Interviewer: How does a nanobody grip a site that offers oily helical side chains, acidic groups and a strand whose backbone can take hydrogen bonds? That is the problem posed by this putative bacterial pterin-4-alpha-carbinolamine dehydratase.

The target reads: MSPLSFQELESELKQLNGWTIENGKLHRAYQFPSFVEAFGFMSSLALVSEALGHHPEWFNVYNRVTIDLTTHDAGGITSKDIEWARKANQLEQFP

The starting nanobody reads: QVQLQESGGGLVQAGGSLRLSCAASGRSFSDYDMGWFRQAPGKEREFVATIFRSGLIKYYTDSVKGRFTISRDNAKNTVYLQMNSLKPDDTAVYYCAAIREIKHEPLEESEVEYWGQGTQVTVSS

Modelled complex:
Amino acid sequence: MSPLSFQELESELKQLNGWTIENGKLHRAYQFPSFVEAFGFMSSLALVSEALGHHPEWFNVYNRVTIDLTTHDAGGITSKDIEWARKANQLEQFP
Amino acid sequence: QVQLQESGGGLVQAGGSLRLSCAASGRSFSDYDMGWFRQAPGKEREFVATIFRSGLIKYYTDSVKGRFTISRDNAKNTVYLQMNSLKPDDTAVYYCAAIREIKHEPLEESEVEYWGQGTQVTVSS
């Protein structure tokens, strides 16, 4: 699987509200009203991660979650990263 | 022709913050990727950060990651560099750069189409 080109990434990001690319990784930071909501979000995405066979680099402190996505085997951002981010946005829309 | 004018430089103590602005005039700002370079006395000008025209793709040199944030406002034809946790090693003249299309990481000086005049940032210990 090949990494997306800069043009492809620009196009995908237009459809991917809230996500940016920071130093070659697909990036988003979330802030929730509470730790429980932050942890619940991560728990739901753990199930998504297993279903997709693709897992984020992420970090949680209290009510904040930061997420970075890359496909290490490909050396960049692939459609797997985009699909994961899309699922995260869908979960946000239907909490 | 695109003309670039930096502002927001000055003297600040180590650990402090500054926000640089670069106002663009002339041709459409939204057609350009933008960047910041810096040049310390006696050194070559070096890449600091870039931002693609969408504002969604950003790159930083390693020494500023986590401390500097590049952003842009296409409606105001302005690019910004928020500099936090400043160190004496950040002392330099900071140049705004306009690029027709970024092709390299890190951005090479030869890719820059238009340069600003520079703004001095001095970080005292």
């Amino acid at each position: 699987m090949s990494p997306l080109s800069f043009q492809e990434l620009e196009s995908e990001l237009k459809q991917l509200n809230g996500w940016t690319i920071e130093n070659g990784k697909l990036h988003r930071a979330y802030q929730f009203p509470s730790f429980v909501e932050a942890f619940g979000f991560m728990s739901s995405l753990a199930l998504v991660s297993e279903a997709l066979g693709h897992h984020p680099e992420w970090f949680n402190v209290y009510n904040r979650v930061t997420i970075d996505l890359t496909t290490h085997d490909a050396g960049g951002i692939t459609s797997k990263d985009i699909e994961w981010a899309r699922k995260a946005n869908q979960l946000e829309q239907f909490p | 022709q695109v003309q670039l004018q930096e502002s927001g430089g000055g003297l600040v103590q180590a650990g402090g913050s500054l926000r640089l602005s670069c106002a663009a005039s002339g041709r459409s700002f939204s057609d350009y990727d933008m960047g910041w370079f810096r040049q310390a006395p006696g050194k070559e000008r070096e890449f600091v950060a870039t931002i693609f025209r969408s504002g969604l793709i950003k790159y930083y040199t390693d020494s500023v990651k986590g401390r500097f944030t590049i952003s842009r406002d296409n409606a105001k034809n302005t690019v910004y560099l928020q500099m936090n946790s400043l160190k004496p090693d950040d002392t330099a003249v900071y140049y705004c750069a306009a690029i027709r299309e970024i092709k390299h990481e890190p951005l090479e000086e030869s890719e820059v189409e238009y340069w600003g005049q520079g703004t001095q940032v001095t970080v005292s210990s």

Designer: The structures and outcomes here are model predictions, so experiments might show something different. Numbering runs straight along each chain, with no antibody scheme.

The target presents helical F6, L9, E10 and L13, strand residues T20, I21 and E22, and loop residues W19, N23 and G24. The binder starts out leaning mainly on CDR2, whose L56 and K58 pair backbone to backbone with the target. Framework residues Y60 and K65 meet the target's N23.

Interviewer: In the binder's CDR2, I57 rests against the target's E10, L13 and I21, and Y59 against N23. What's the verdict on I57W+Y59K?

Designer: Unfavourable, with much weaker predicted binding. No reliable pose emerges. Tryptophan may be too bulky for isoleucine's place, but the lost tyrosine ring could matter too.

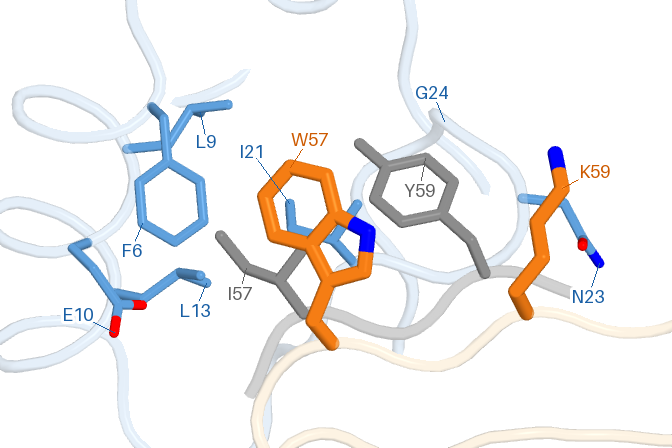
I57W+Y59K near the target's E10, L13, I21 and N23, with old side chains gray, new ones orange and target residues blue. Throughout, dashed lines are the polar contacts of just the one model drawn; only those that persist from model to model count as bonds in the text.

Interviewer: Binder L56 touches the target's L13 and hydrogen-bonds to the I21 backbone, while K58 bonds to the backbones of I21 and N23. Would L56S+K58G help or hurt?

Designer: Hurt, and badly, in the prediction, with the placement left uncertain. Serine gives up a hydrophobic contact, and glycine's flexibility may loosen the backbone pairing.

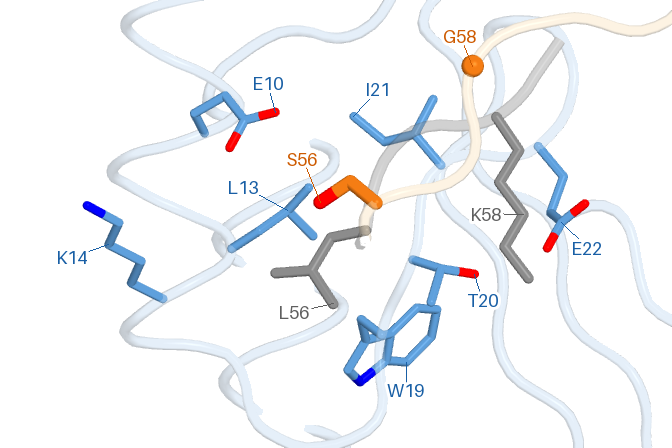
L56S+K58G laid onto the earlier pose, beside the target's L13, I21 and E22.

Interviewer: Take L56 again, along with CDR3's I102, which grazes the target's F6. Is binding lower or higher after L56W+I102V?

Designer: Lower, as modelled, with no dependable pose. Tryptophan might not fit beside the target's L13, though this mutant can't separate the two changes.

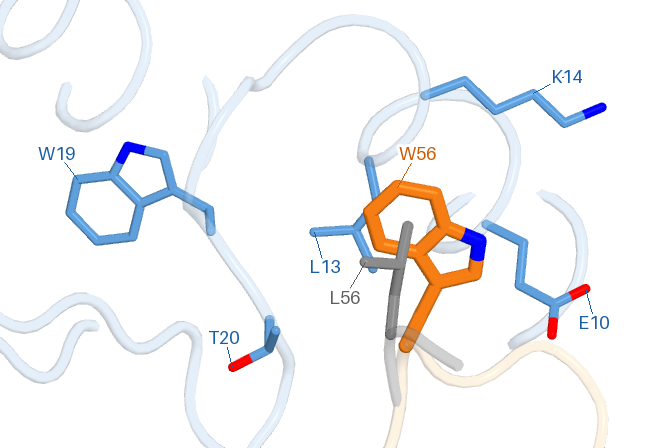
L56W near the target's L13, K14 and W19.

Interviewer: I57K+E105I alters the isoleucine lying on the target's L13 and I21, plus a CDR3 glutamate with no lasting contact. Does it hold on more tightly?

Designer: Seemingly not; its predicted grip loosens sharply, and its position is unresolved. Putting a charge among hydrophobic side chains is a plausible cost, with E105I's share unknown.

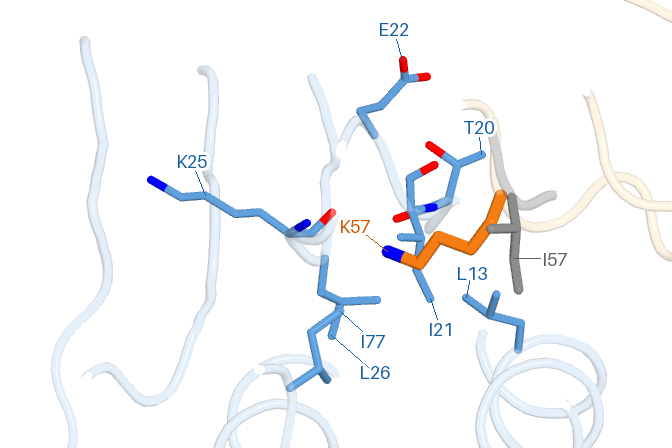
I57K laid onto the earlier pose, near the target's L13, I21 and E22.

Interviewer: Tell me whether E105D alone, at that same position without a steady partner, leaves binding better or worse than the current lead's.

Designer: Worse, by prediction, and the pose is doubtful. Aspartate keeps the charge on a shorter side chain, and the contacts don't explain the loss.

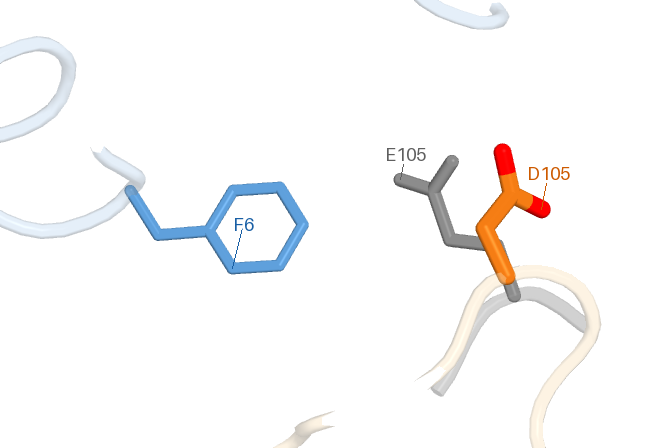
E105D beside the target's F6.

Interviewer: Back in CDR2, I57 supplies packing and K58 backbone bonds. Following I57A+K58L, how does the binder compare?

Designer: It is expected to bind far worse, with no convincing arrangement. Alanine probably leaves a gap against the target's L13 and I21, and leucine removes a positive charge near its E22.

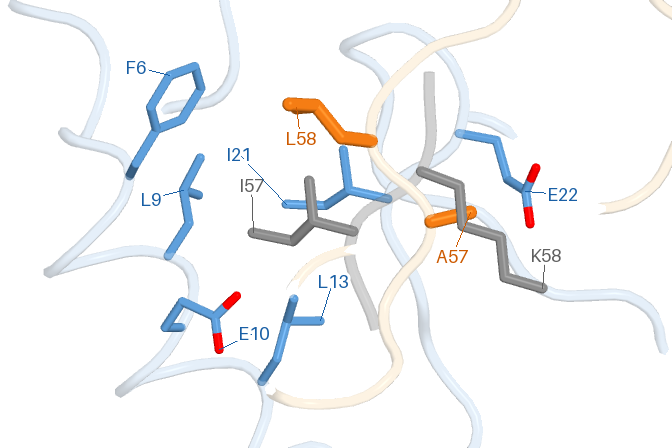
I57A+K58L laid onto the earlier pose, with the target's L13, I21 and E22.

Interviewer: What's the verdict on I57P by itself, replacing the side chain that meets the target's E10, L13 and I21?

Designer: Strongly unfavourable in the model, which finds no trustworthy pose. Proline offers less reach and constrains the backbone, perhaps distorting it between the two residues that pair with the target.

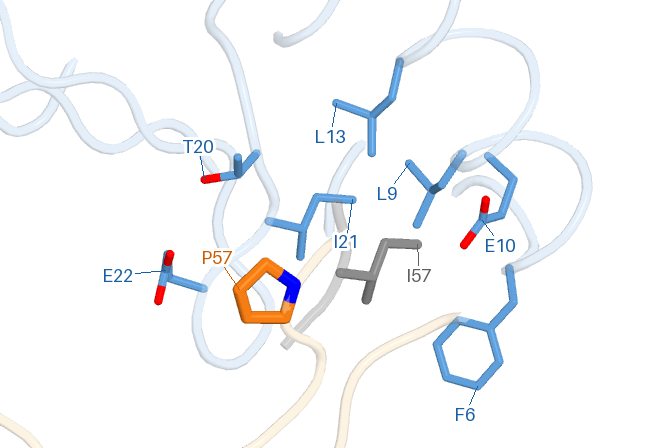
I57P laid onto the earlier pose, facing the target's E10, L13 and I21.

Interviewer: K58 holds the target's I21 and N23 through its backbone. Would K58R help or hurt?

Designer: Help, by a large predicted margin. R58 keeps those bonds, and now also lies against the target's E22 and forms a salt bridge with it. Arginine's longer reach and broad guanidinium group probably engage that carboxylate better than lysine can. This becomes the current lead.

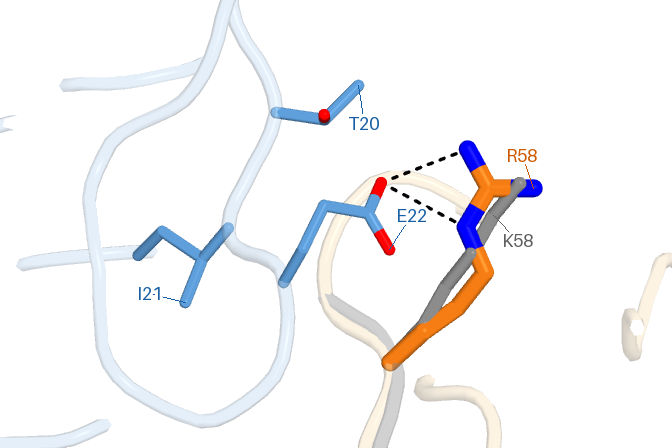
K58R alongside the target's T20, I21 and E22.

Interviewer: CDR2's S54 hydrogen-bonds to the target's E10, and L56 sits on L13. Is binding lower or higher after S54L+L56V?

Designer: Much lower, the prediction says, without a settled pose. Leucine has no hydroxyl to offer the glutamate, and valine may fall short of the target's L13.

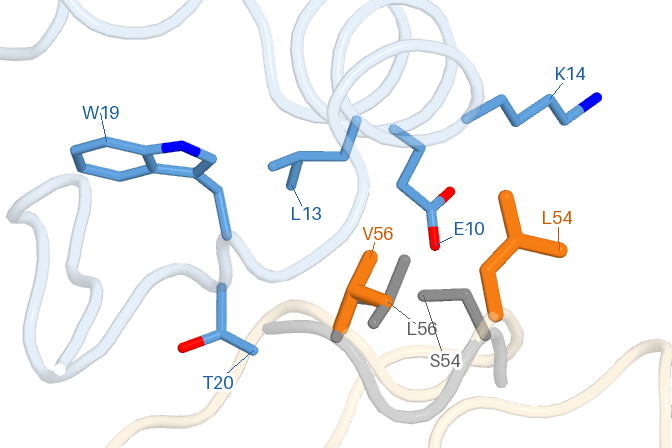
S54L+L56V near the target's E10, L13 and W19.

Interviewer: CDR3's E101 just brushes the target's Q7. Does E101D hold on more tightly?

Designer: Seemingly not; its modelled grip stays similar. The shorter aspartate has no steady partner, so that faint contact probably contributes little. The lead stands.

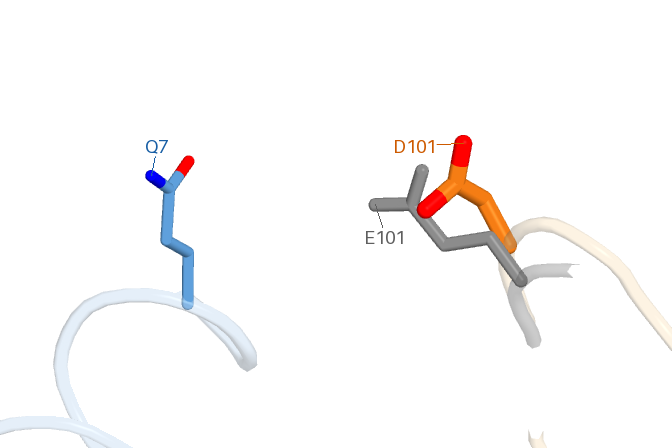
E101D beside the target's Q7.

Interviewer: In the current lead, R58 has its backbone bonds and salt bridge, and Y59 meets the target's F6, N23 and G24. Tell me whether R58S+Y59N binds better or worse.

Designer: Far worse, as computed, and it can't be placed reliably. Serine cannot form the salt bridge and asparagine lacks the ring's broad surface, so either could be responsible.

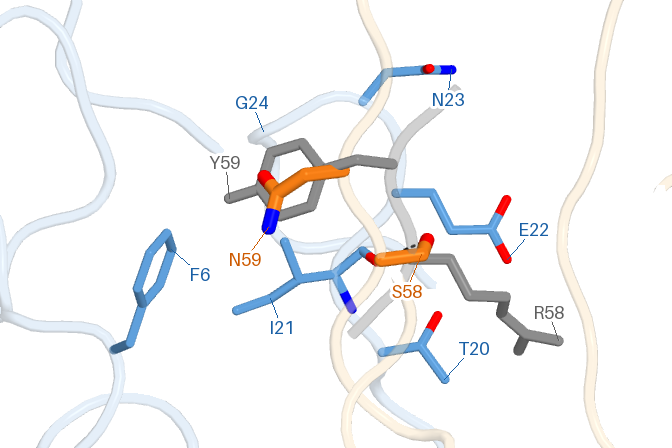
R58S+Y59N with the target's F6, E22, N23 and G24.

Interviewer: CDR2's F52 lies against the target's F6 and E10, while E105 now skims N23 and G24. Following F52Q+E105Q, how does the binder compare?

Designer: It is predicted to bind comparably, so the lead stays. Both glutamines contact the target's F6, and position 52 lets go of E10. The ring at 52 may be dispensable, or the changes may offset each other.

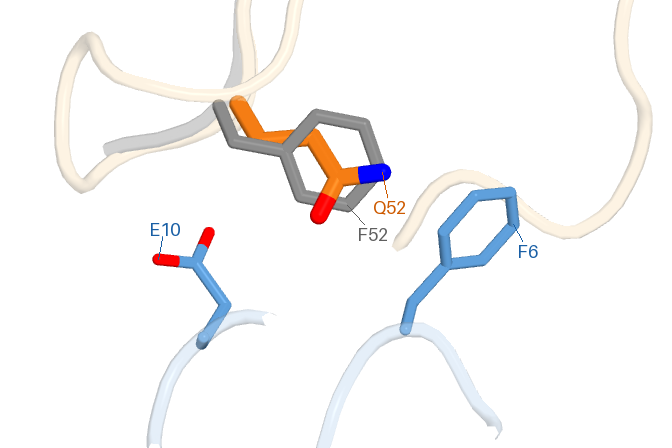
F52Q near the target's F6 and E10.

Interviewer: Return to S54, bonded to the target's E10, and L56, against its L13. What's the verdict on S54L+L56I?

Designer: Unfavourable, with a large predicted loss and no clear pose. Isoleucine keeps leucine's size but branches nearer the backbone, so shape may matter. However, this mutant and the valine one share S54L, which could account for both.

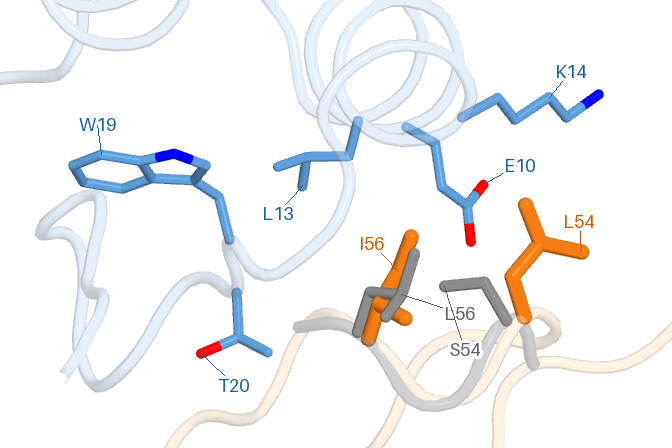
S54L+L56I beside the target's E10, L13 and W19.

Interviewer: In CDR3, E105 lightly touches the target's N23 and G24, and E113 has no regular partner. Would E105Y+E113D help or hurt?

Designer: Help, according to the model. Y105 grazes the target's F6, while D113 still makes no steady contact. An aromatic ring could suit that phenylalanine, but so light a touch hardly explains the gain. Both changes go into the new lead.

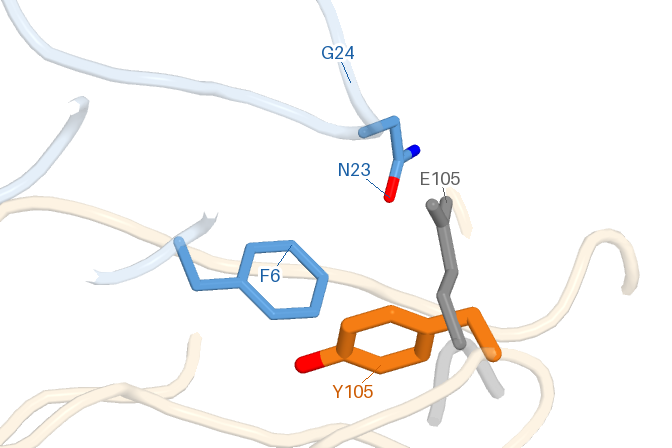
E105Y near the target's F6, N23 and G24.

Interviewer: CDR1's D33 has no stable contact, and I102 only brushes the target's F6. Is binding lower or higher after D33I+I102V?

Designer: Neither; essentially the same in the prediction. I33 finds no partner and V102 still brushes F6. Elsewhere, binder R53 gains a salt bridge to the target's E10 and I57 reaches its L9, while S54 loses its bond to E10. Those shifts may cancel, and the lead is unchanged.

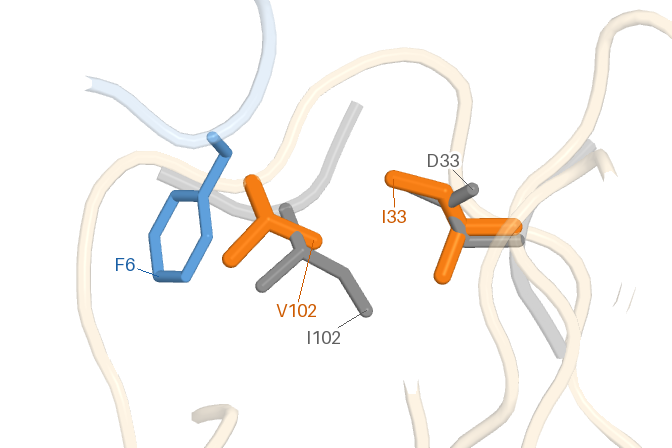
D33I+I102V with the target's F6.

Interviewer: CDR3's I102 and H104 both sit at the fringe of the target's F6. Does I102V+H104E hold on more tightly?

Designer: Seemingly not; the computed grip is about the same, and neither change is kept. Both new side chains remain at that fringe, probably too peripheral to matter much here.

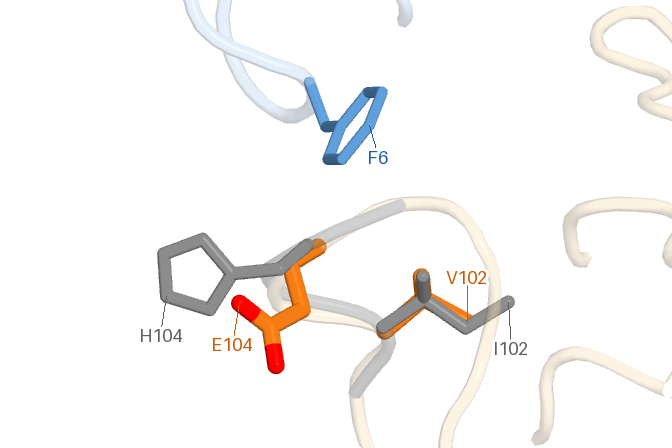
I102V+H104E beside the target's F6.

Interviewer: H104 has that marginal contact, and CDR3's P106 has no steady one. Tell me whether H104E+P106E binds better or worse than the current lead.

Designer: Better, as predicted, and both changes are kept. E104 still only grazes the target's F6 and E106 has no steady partner. But Y105, between them, now settles against the target's I21 and G24, while Y59 withdraws from F6 and G24. Removing proline may let the loop reposition its tyrosine, though P106E is never tested alone.

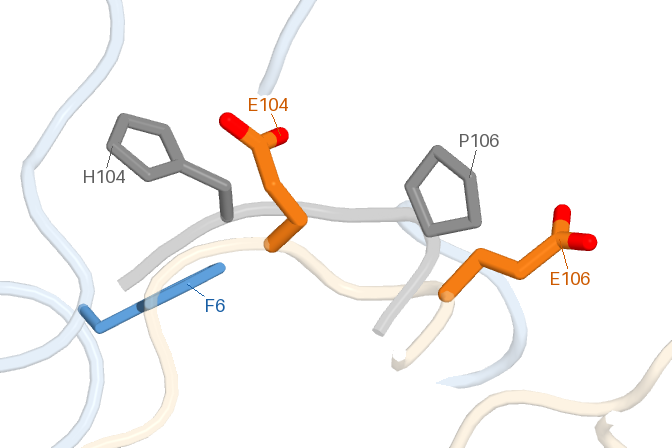
H104E+P106E near the target's F6.

Interviewer: Now I102 rests on the target's F6, and Y105 spans F6, I21 and G24. Following I102L+Y105I, how does the binder compare?

Designer: It is expected to bind far worse. L102 keeps just a glancing contact with F6, and I105 touches F6 but neither I21 nor G24. Isoleucine probably can't cover what the ring does, and the altered branching at 102 may add to the loss.

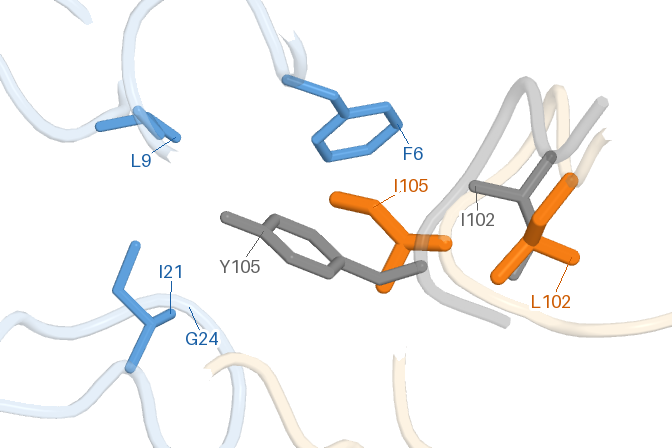
I102L+Y105I with the target's F6, I21 and G24.

Interviewer: Which design comes out best overall?

Designer: The one carrying K58R+H104E+P106E+E105Y+E113D. Its modelled interface is confident, and it is predicted to bind far better than the start.

Its sequence is: QVQLQESGGGLVQAGGSLRLSCAASGRSFSDYDMGWFRQAPGKEREFVATIFRSGLIRYYTDSVKGRFTISRDNAKNTVYLQMNSLKPDDTAVYYCAAIREIKEYELEESEVDYWGQGTQVTVSS

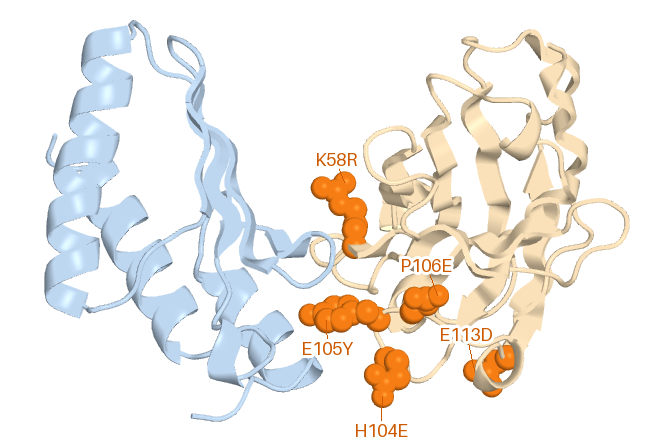
The whole final complex, with the target pale blue, the binder pale orange and side chains that differ from the start as orange spheres.

Interviewer: So what does this target want from a binder?

Designer: The predictions favor a CDR2 that pairs its backbone with the target's I21 and N23, with leucine at 56 and isoleucine at 57 covering the target's L13 and I21. Arginine at 58, reaching the target's E22, is the clearest single gain. They also favor keeping a hydrogen-bonding partner for the target's E10, here S54, and the binder's Y59, Y60 and K65 around N23, though the last two are untested.

In CDR3, they favor isoleucine at 102 against the target's F6, and tyrosine at 105 spanning F6, I21 and G24, flanked by glutamates. Positions 33, 52 and 101 look more tolerant.

They argue against proline at 57 and aspartate at 105. On the less certain evidence of paired changes, they also disfavor bulky, tiny or charged residues at 57, replacing leucine at 56, leucine at 54, and losing the positive charge at 58 or the rings at 59 and 105.